The target is a putative Fis-like DNA-binding protein from Gammaproteobacteria.

Target sequence: MTLQAESGGHMSDEPARTTERKLTINEEQRNSPISECLRQALDEYFDRLNGHDPADLYEIVMKEIEPPLLQTTLKHTGGNQTKAAKFLGMNRSTLRKKLRQYGISAIG

Starting minibinder: SREEDLRDAKEFAASTQKAKRALEERLRELERQAVEGDPEIDKKIATTFLRVKLYEIIISLYEAEIEALENQ

Every structure and binding effect described here is a computational prediction, not a measurement.

## Mutant 1: P39V

Problem: The binder's P39, in helix 2, rests against target H52. After P39V, how well is the binder predicted to bind?

Solution: Probably about as well as before, so the starting design stays. The pose shifts, but valine still meets H52, suggesting that this contact does not need the proline ring.

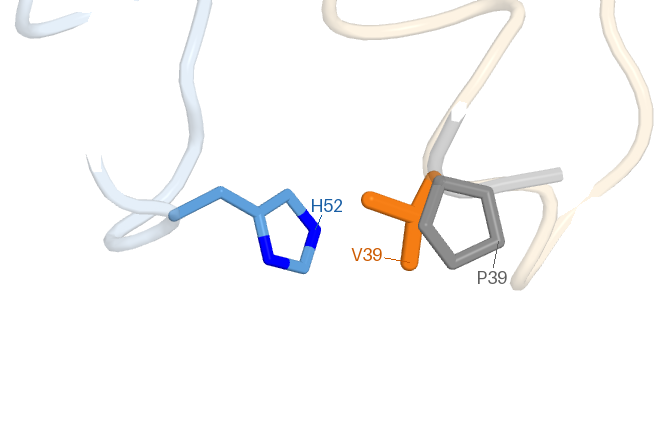
P39V beside target H52, with the old side chain gray, the new one orange and the target blue. These views use one predicted model apiece and draw its polar contacts as dashes; only those that persist from model to model count as bonds in the text.

## Mutant 2: A46W/F49Y

Problem: In helix 2, A46 nestles against target Y45, R48 and L49, and F49 against target E44 and R48. Following A46W/F49Y, how does modelled binding compare with the starting design?

Solution: It is predicted to be far worse, and no reliable pose emerges. Tryptophan may overfill the space that suits alanine, though the replacements are not tested separately.

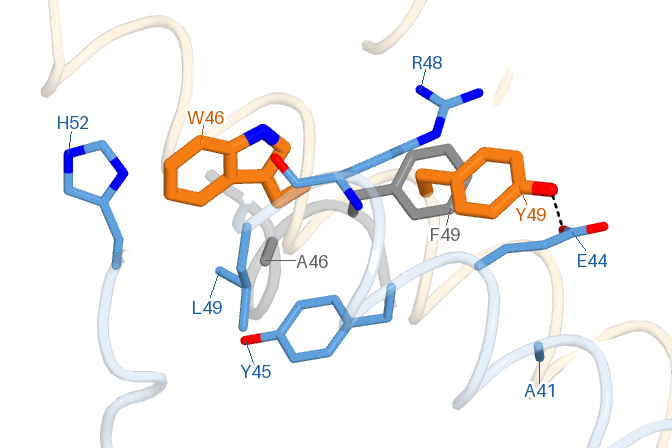
A46W/F49Y with target E44, Y45, R48 and L49.

## Mutant 3: F12I/Y55V/I58Y

Problem: The binder's F12, in helix 1, has no steady contact. In helix 2, Y55 touches and hydrogen-bonds to target E64, while I58 meets target E64, I65 and P68. Would computed binding be better or worse after F12I/Y55V/I58Y?

Solution: Worse, the prediction says, with the binder's placement uncertain. Valine cannot keep the hydrogen bond and tyrosine may crowd position 58, so either could contribute.

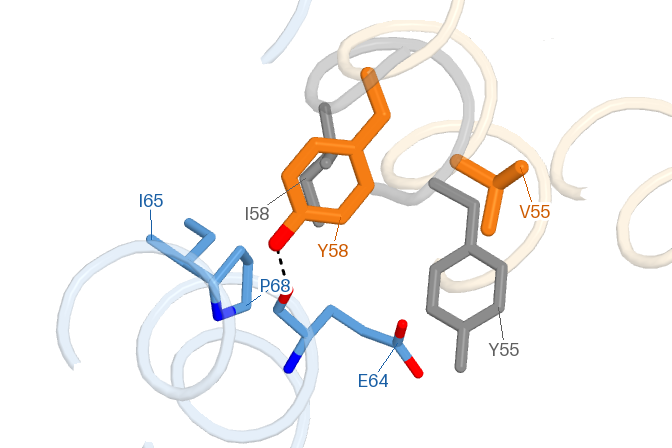
Y55V and I58Y with target E64, I65 and P68.

## Mutant 4: R51K/L54P/Y55V

Problem: Along helix 2, R51 forms a salt bridge with target E64, Y55 hydrogen-bonds to it, and L54 lies against target V61 and E64. Is weaker binding predicted for R51K/L54P/Y55V?

Solution: Yes, far weaker binding is predicted, without a dependable pose. Proline is the chief suspect, since it interrupts a helix's backbone hydrogen bonds, but the other replacements may share the blame.

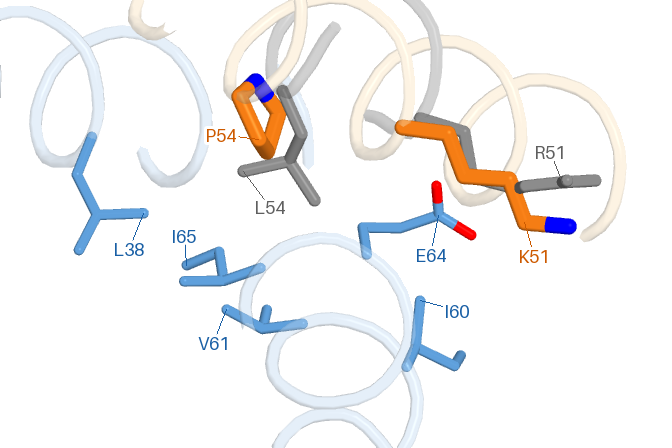
R51K and L54P with target I60, V61 and E64.

## Mutant 5: D5N/F49H

Problem: D5, in helix 1, grazes target H76, and the binder's F49 leans on target E44 and R48. Judge D5N/F49H: does predicted binding drop?

Solution: No, it holds steady, and the starting design remains. N5 hydrogen-bonds to target K75, while H49 keeps both neighbors and hydrogen-bonds to R48. Losses elsewhere may offset this: the binder's E31 gives up its salt bridge to R48, and its L54 and I58 leave target V61 and I65, respectively.

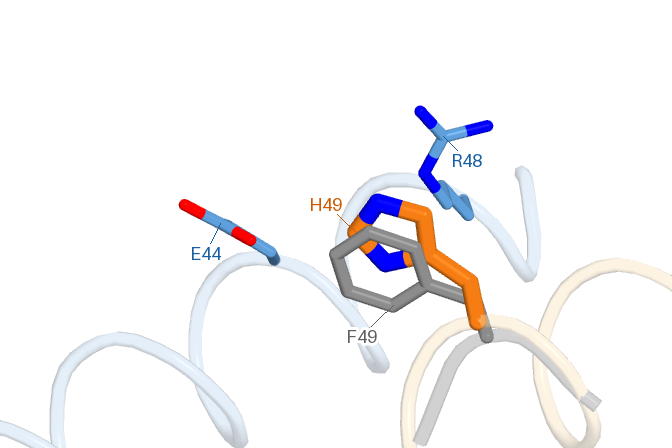
F49H with target E44 and R48, the old binder laid onto the new pose.

## Mutant 6: A46D/L50F

Problem: The binder's A46 sits against target Y45, R48 and L49. A turn along, L50 nestles among target A41, L42, Y45 and I60. After A46D/L50F, how well is the binder expected to bind?

Solution: Probably far less well, and its pose is unresolved. Burying aspartate's charge is costly, and phenylalanine may fit poorly in leucine's place. Either could explain the result.

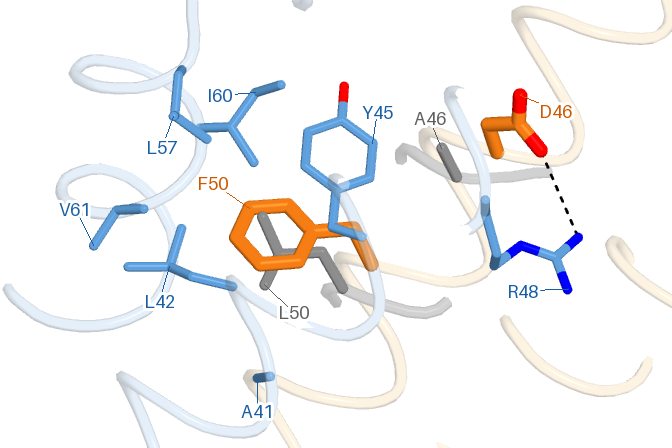
A46D/L50F with target A41, L42, Y45, R48 and I60.

## Mutant 7: D8Y/L54N

Problem: D8, in helix 1, touches target K75, and the binder's L54 meets target V61 and E64. Following D8Y/L54N, how does predicted binding compare with the starting design?

Solution: It is computed to be worse, with no trustworthy pose. Polar asparagine probably makes a poor partner for the target's valine, although D8Y cannot be cleared.

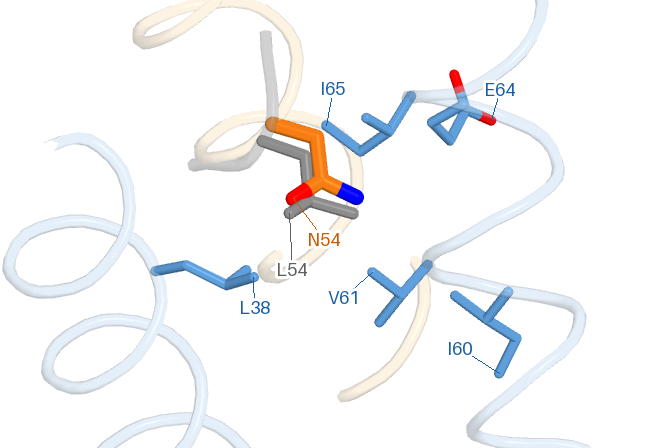
L54N with target L38, V61, E64 and I65.

## Mutant 8: I57W

Problem: I57, in helix 2, lies against target C37 and L38. Would the binder be expected to bind better or worse after I57W?

Solution: Worse, according to the prediction. No clear pose shows the new contacts, but this lone replacement suggests that a large, rigid ring does not fit here, however hydrophobic it is.

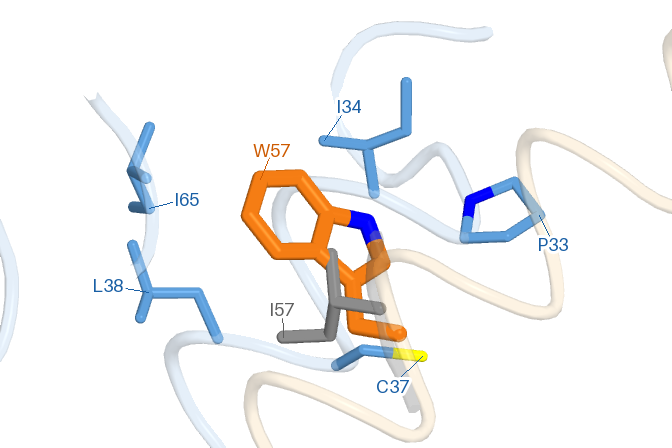
I57W with target I34, C37 and L38.

## Mutant 9: D5L/F12L

Problem: In helix 1, D5 only brushes target H76 and F12 has no lasting partner. Would weaker binding be expected from D5L/F12L?

Solution: No, better binding is expected, and this becomes the best design so far. L5 settles against target K75 and H76, while L12 grazes target Q71 and K75. Leucine may suit the hydrocarbon stem of the target's lysine, but neither replacement earns sole credit.

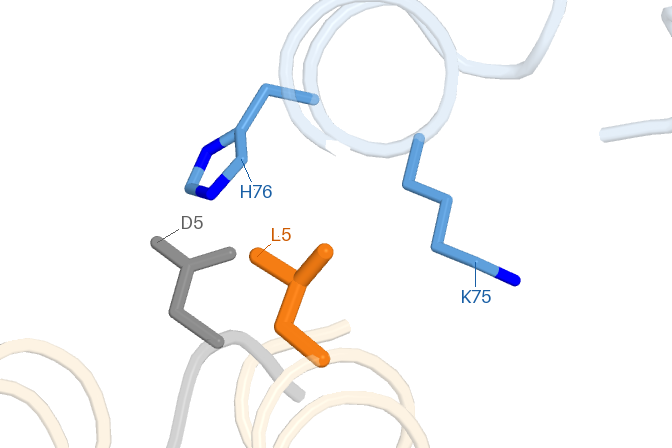
D5L with target K75 and H76.

## Mutant 10: K53I/I58Y

Problem: In helix 2, K53 touches target A41, and I58 meets target E64, I65 and P68. Judge K53I/I58Y against the best design so far: does predicted binding drop?

Solution: Yes, it drops sharply, leaving no convincing pose. Both mutants carrying I58Y fare poorly, hinting at crowding, though neither isolates it.

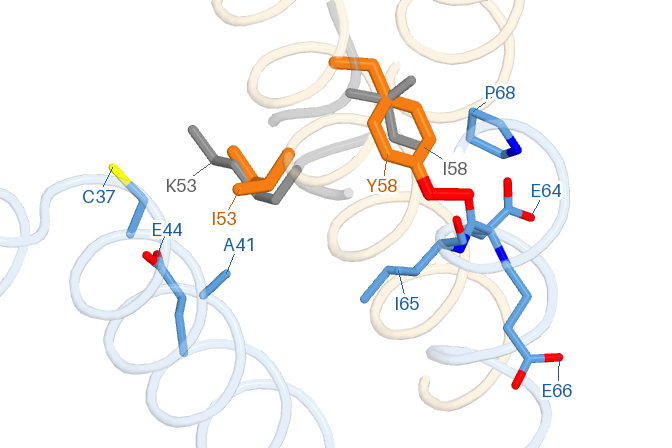
K53I/I58Y with target A41, E64, I65 and P68.

## Mutant 11: Y55K

Problem: The binder's Y55 lies against target E64 and hydrogen-bonds to it. After Y55K, how well is the binder predicted to bind?

Solution: Probably better than before, and the replacement is carried forward. K55 still lies against E64 but now forms a salt bridge. A positive charge likely complements this glutamate better than a neutral hydroxyl does.

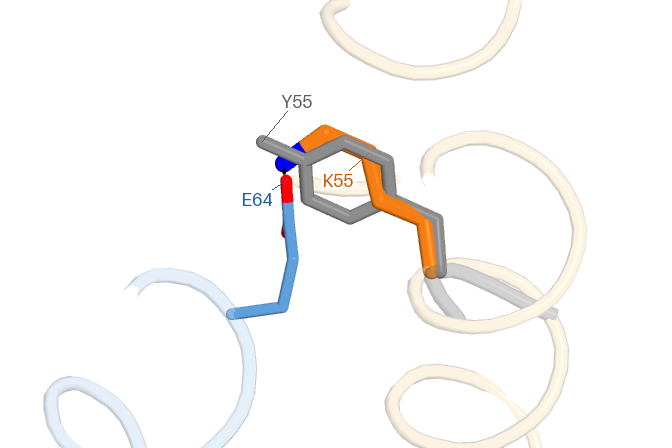
Y55K with target E64, the old binder laid onto the new pose.

## Mutant 12: L50V

Problem: The binder's L50 reaches target A41, L42, Y45 and I60. Following L50V, how does modelled binding compare with the best design so far?

Solution: It is predicted to be worse. V50 keeps target A41 and Y45 but loses L42 and I60. Valine seems too short to fill this hydrophobic pocket.

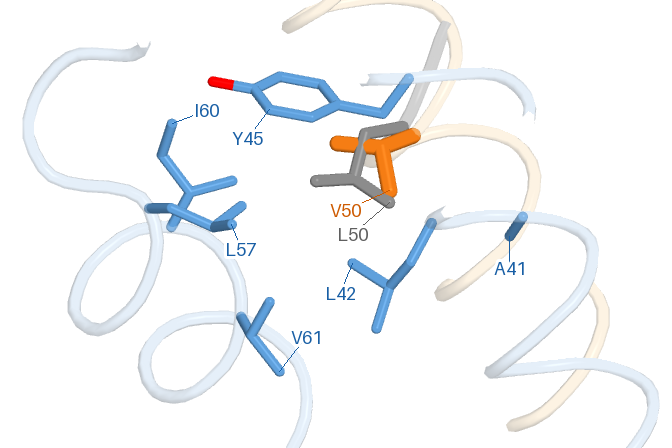
L50V with target A41, L42, Y45 and I60.

## Mutant 13: L50Y

Problem: The binder's L50 therefore remains among target A41, L42, Y45 and I60. Would predicted binding be better or worse after L50Y?

Solution: Far worse, as modelled. Y50 keeps target A41, L42 and Y45 and trades I60 for L57 and V61, while the binder's I58 gains target I65. These contacts alone do not explain the loss. The ring may strain the fit, or its hydroxyl may be buried without a partner.

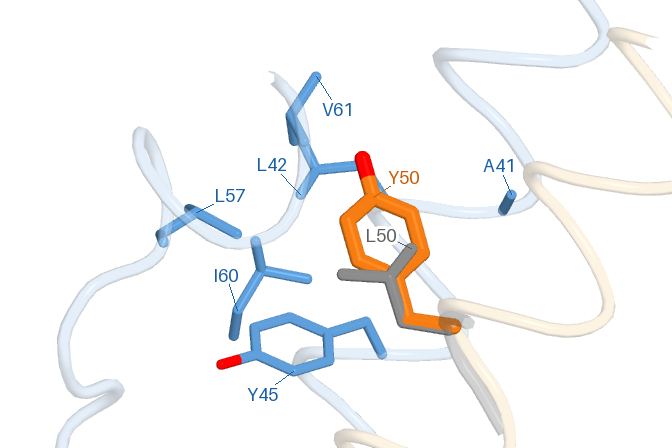
L50Y with target A41, L42, Y45, L57 and V61.

## Mutant 14: D8E/E36P/P39A

Problem: The binder's D8 touches target K75 and forms a salt bridge with it, its loop residue E36 has no steady partner, and its P39 meets target H52. Is weaker binding predicted for D8E/E36P/P39A?

Solution: No, comparable binding is predicted, and the mutant is not kept. E8 touches K75 without the salt bridge, P36 makes no steady contact, and A39 retains H52. These positions appear tolerant.

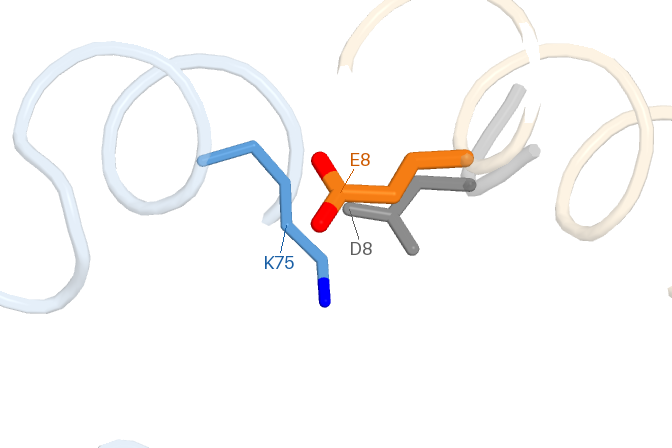
D8E with target K75.

## Mutant 15: I45E/F49W/Y62L

Problem: In helix 2, I45 skims target R48, F49 rests on target E44 and R48, and Y62 brushes target P68, Q71 and T72. Judge I45E/F49W/Y62L: does predicted binding drop?

Solution: Yes, it drops. The binder's E45 forms a salt bridge with R48, W49 adds target A41, and L12 gains target P68, while L62 has no steady contact. The contacts leave the decline unexplained, so gaining them is no guarantee of improvement.

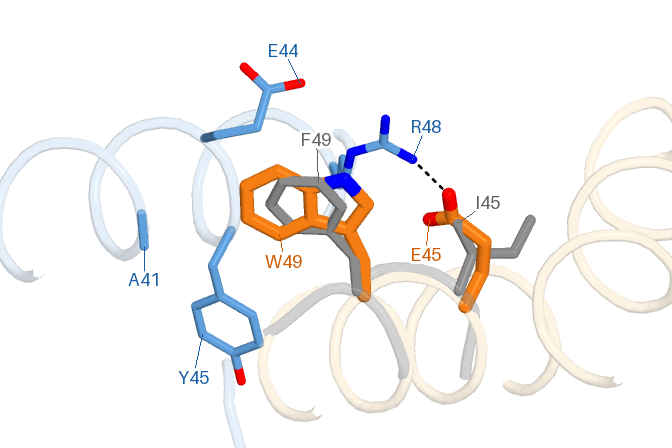
I45E and F49W with target A41, E44, Y45 and R48.

## Mutant 16: A9T/P39A/K43R

Problem: A9, in helix 1, has no regular partner. In helix 2, P39 meets target H52, and K43 grazes target L49, H52 and D53. After A9T/P39A/K43R, how well is the binder expected to bind?

Solution: Probably better than before, and all three replacements are kept. T9 hydrogen-bonds to target K75, A39 retains H52, and R43 rests on L49 while hydrogen-bonding to the backbone of D53. The binder's L12 also settles onto target Q71. The new hydrogen bonds plausibly help, though neither is tested alone.

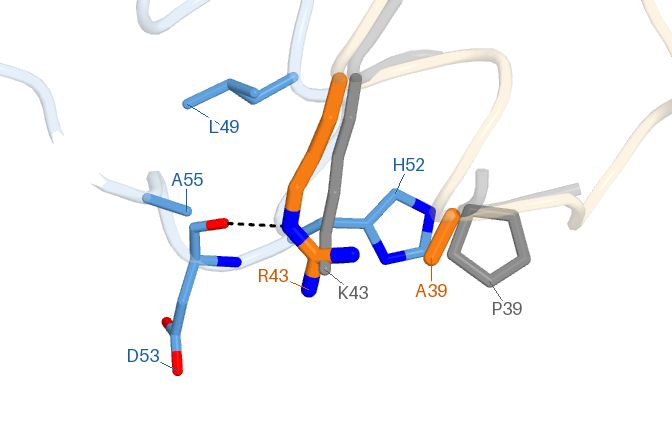
P39A and K43R with target L49, H52 and D53.

## Mutant 17: E4R/D8E/F49M

Problem: In helix 1, E4 has no steady contact and D8 touches target K75. The binder's F49 lies on target E44 and R48. Following E4R/D8E/F49M, how does computed binding compare with the best design so far?

Solution: It is predicted to be better, and the mutant is carried forward. R4 grazes target G78, while E8 and M49 keep their predecessors' partners. Target R48 switches its salt bridge from the binder's E31 to D42 and gains contact with its I45, and the binder's K53 reaches target E44. Flexible methionine may let these neighbors settle, but the credit belongs to the set.

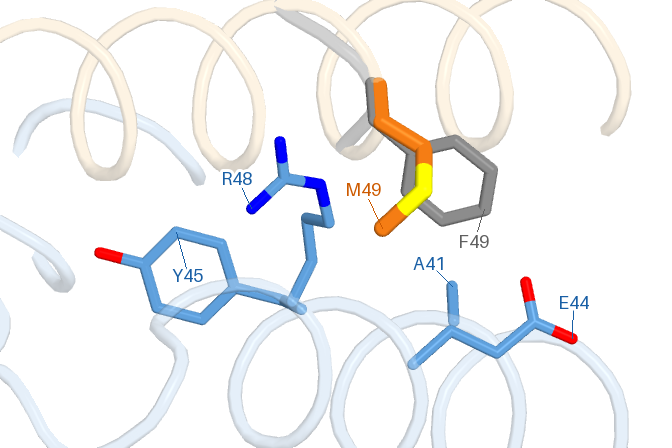
F49M with target A41, E44, Y45 and R48.

## Mutant 18: L5Y/R51Y

Problem: The binder's L5 touches target K75, and its R51 lies against target E64 in a salt bridge. Would modelled binding be better or worse after L5Y/R51Y?

Solution: Far worse, by prediction. Y5 keeps K75, and Y51 touches target I60 and E64 without the salt bridge. The binder's L50 regains I60, but its E8 and T9 lose K75 and its L12 loses target Q71. Both the missing charge and a disturbed helix 1 may matter.

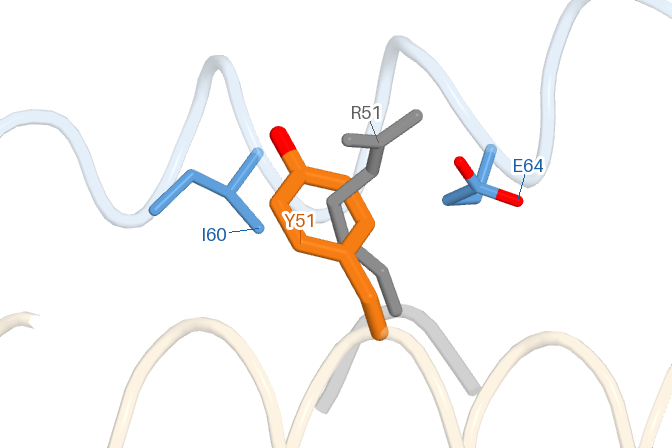
R51Y with target I60 and E64.

## What the predictions favor

The best design overall is mutant 17, which carries E4R/D5L/D8E/A9T/F12L/P39A/K43R/F49M/Y55K and is predicted to bind far better than the start.

Final minibinder: SRERLLRETKELAASTQKAKRALEERLRELERQAVEGDAEIDRKIATTMLRVKLKEIIISLYEAEIEALENQ

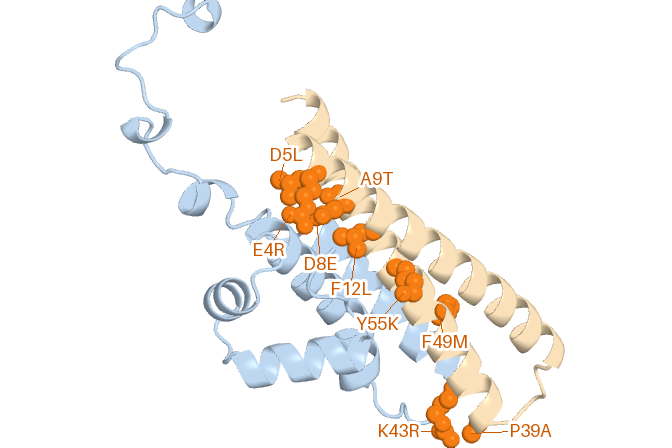
The final complex, with the target pale blue, the binder pale orange and the side chains that differ from the start as orange spheres.

Helix 2 carries most of the modelled interface. The predictions favor a closely fitted nonpolar core on the binder: small A46, leucines at 50 and 54, and isoleucines at 57 and 58. Position 50 is demanding, as both a smaller and a larger residue fare worse.

Around this core, they favor complementary polar groups: the binder's R51 and K55 facing target E64, D42 facing target R48, K53 facing target E44, and R43 reaching the backbone of target D53. Of these, only K55 is tested alone. Methionine suits position 49 in combination, and helix 1 contributes nonpolar L5 and hydrogen-bonding T9 at target K75.

The predictions argue against aromatic bulk at binder positions 50 and 57 and against shortening L50. Less certainly, because the replacements come in groups, they also disfavor bulk or charge at 46, proline or asparagine at 54, tyrosine at 58, and loss of the positive charge at 51.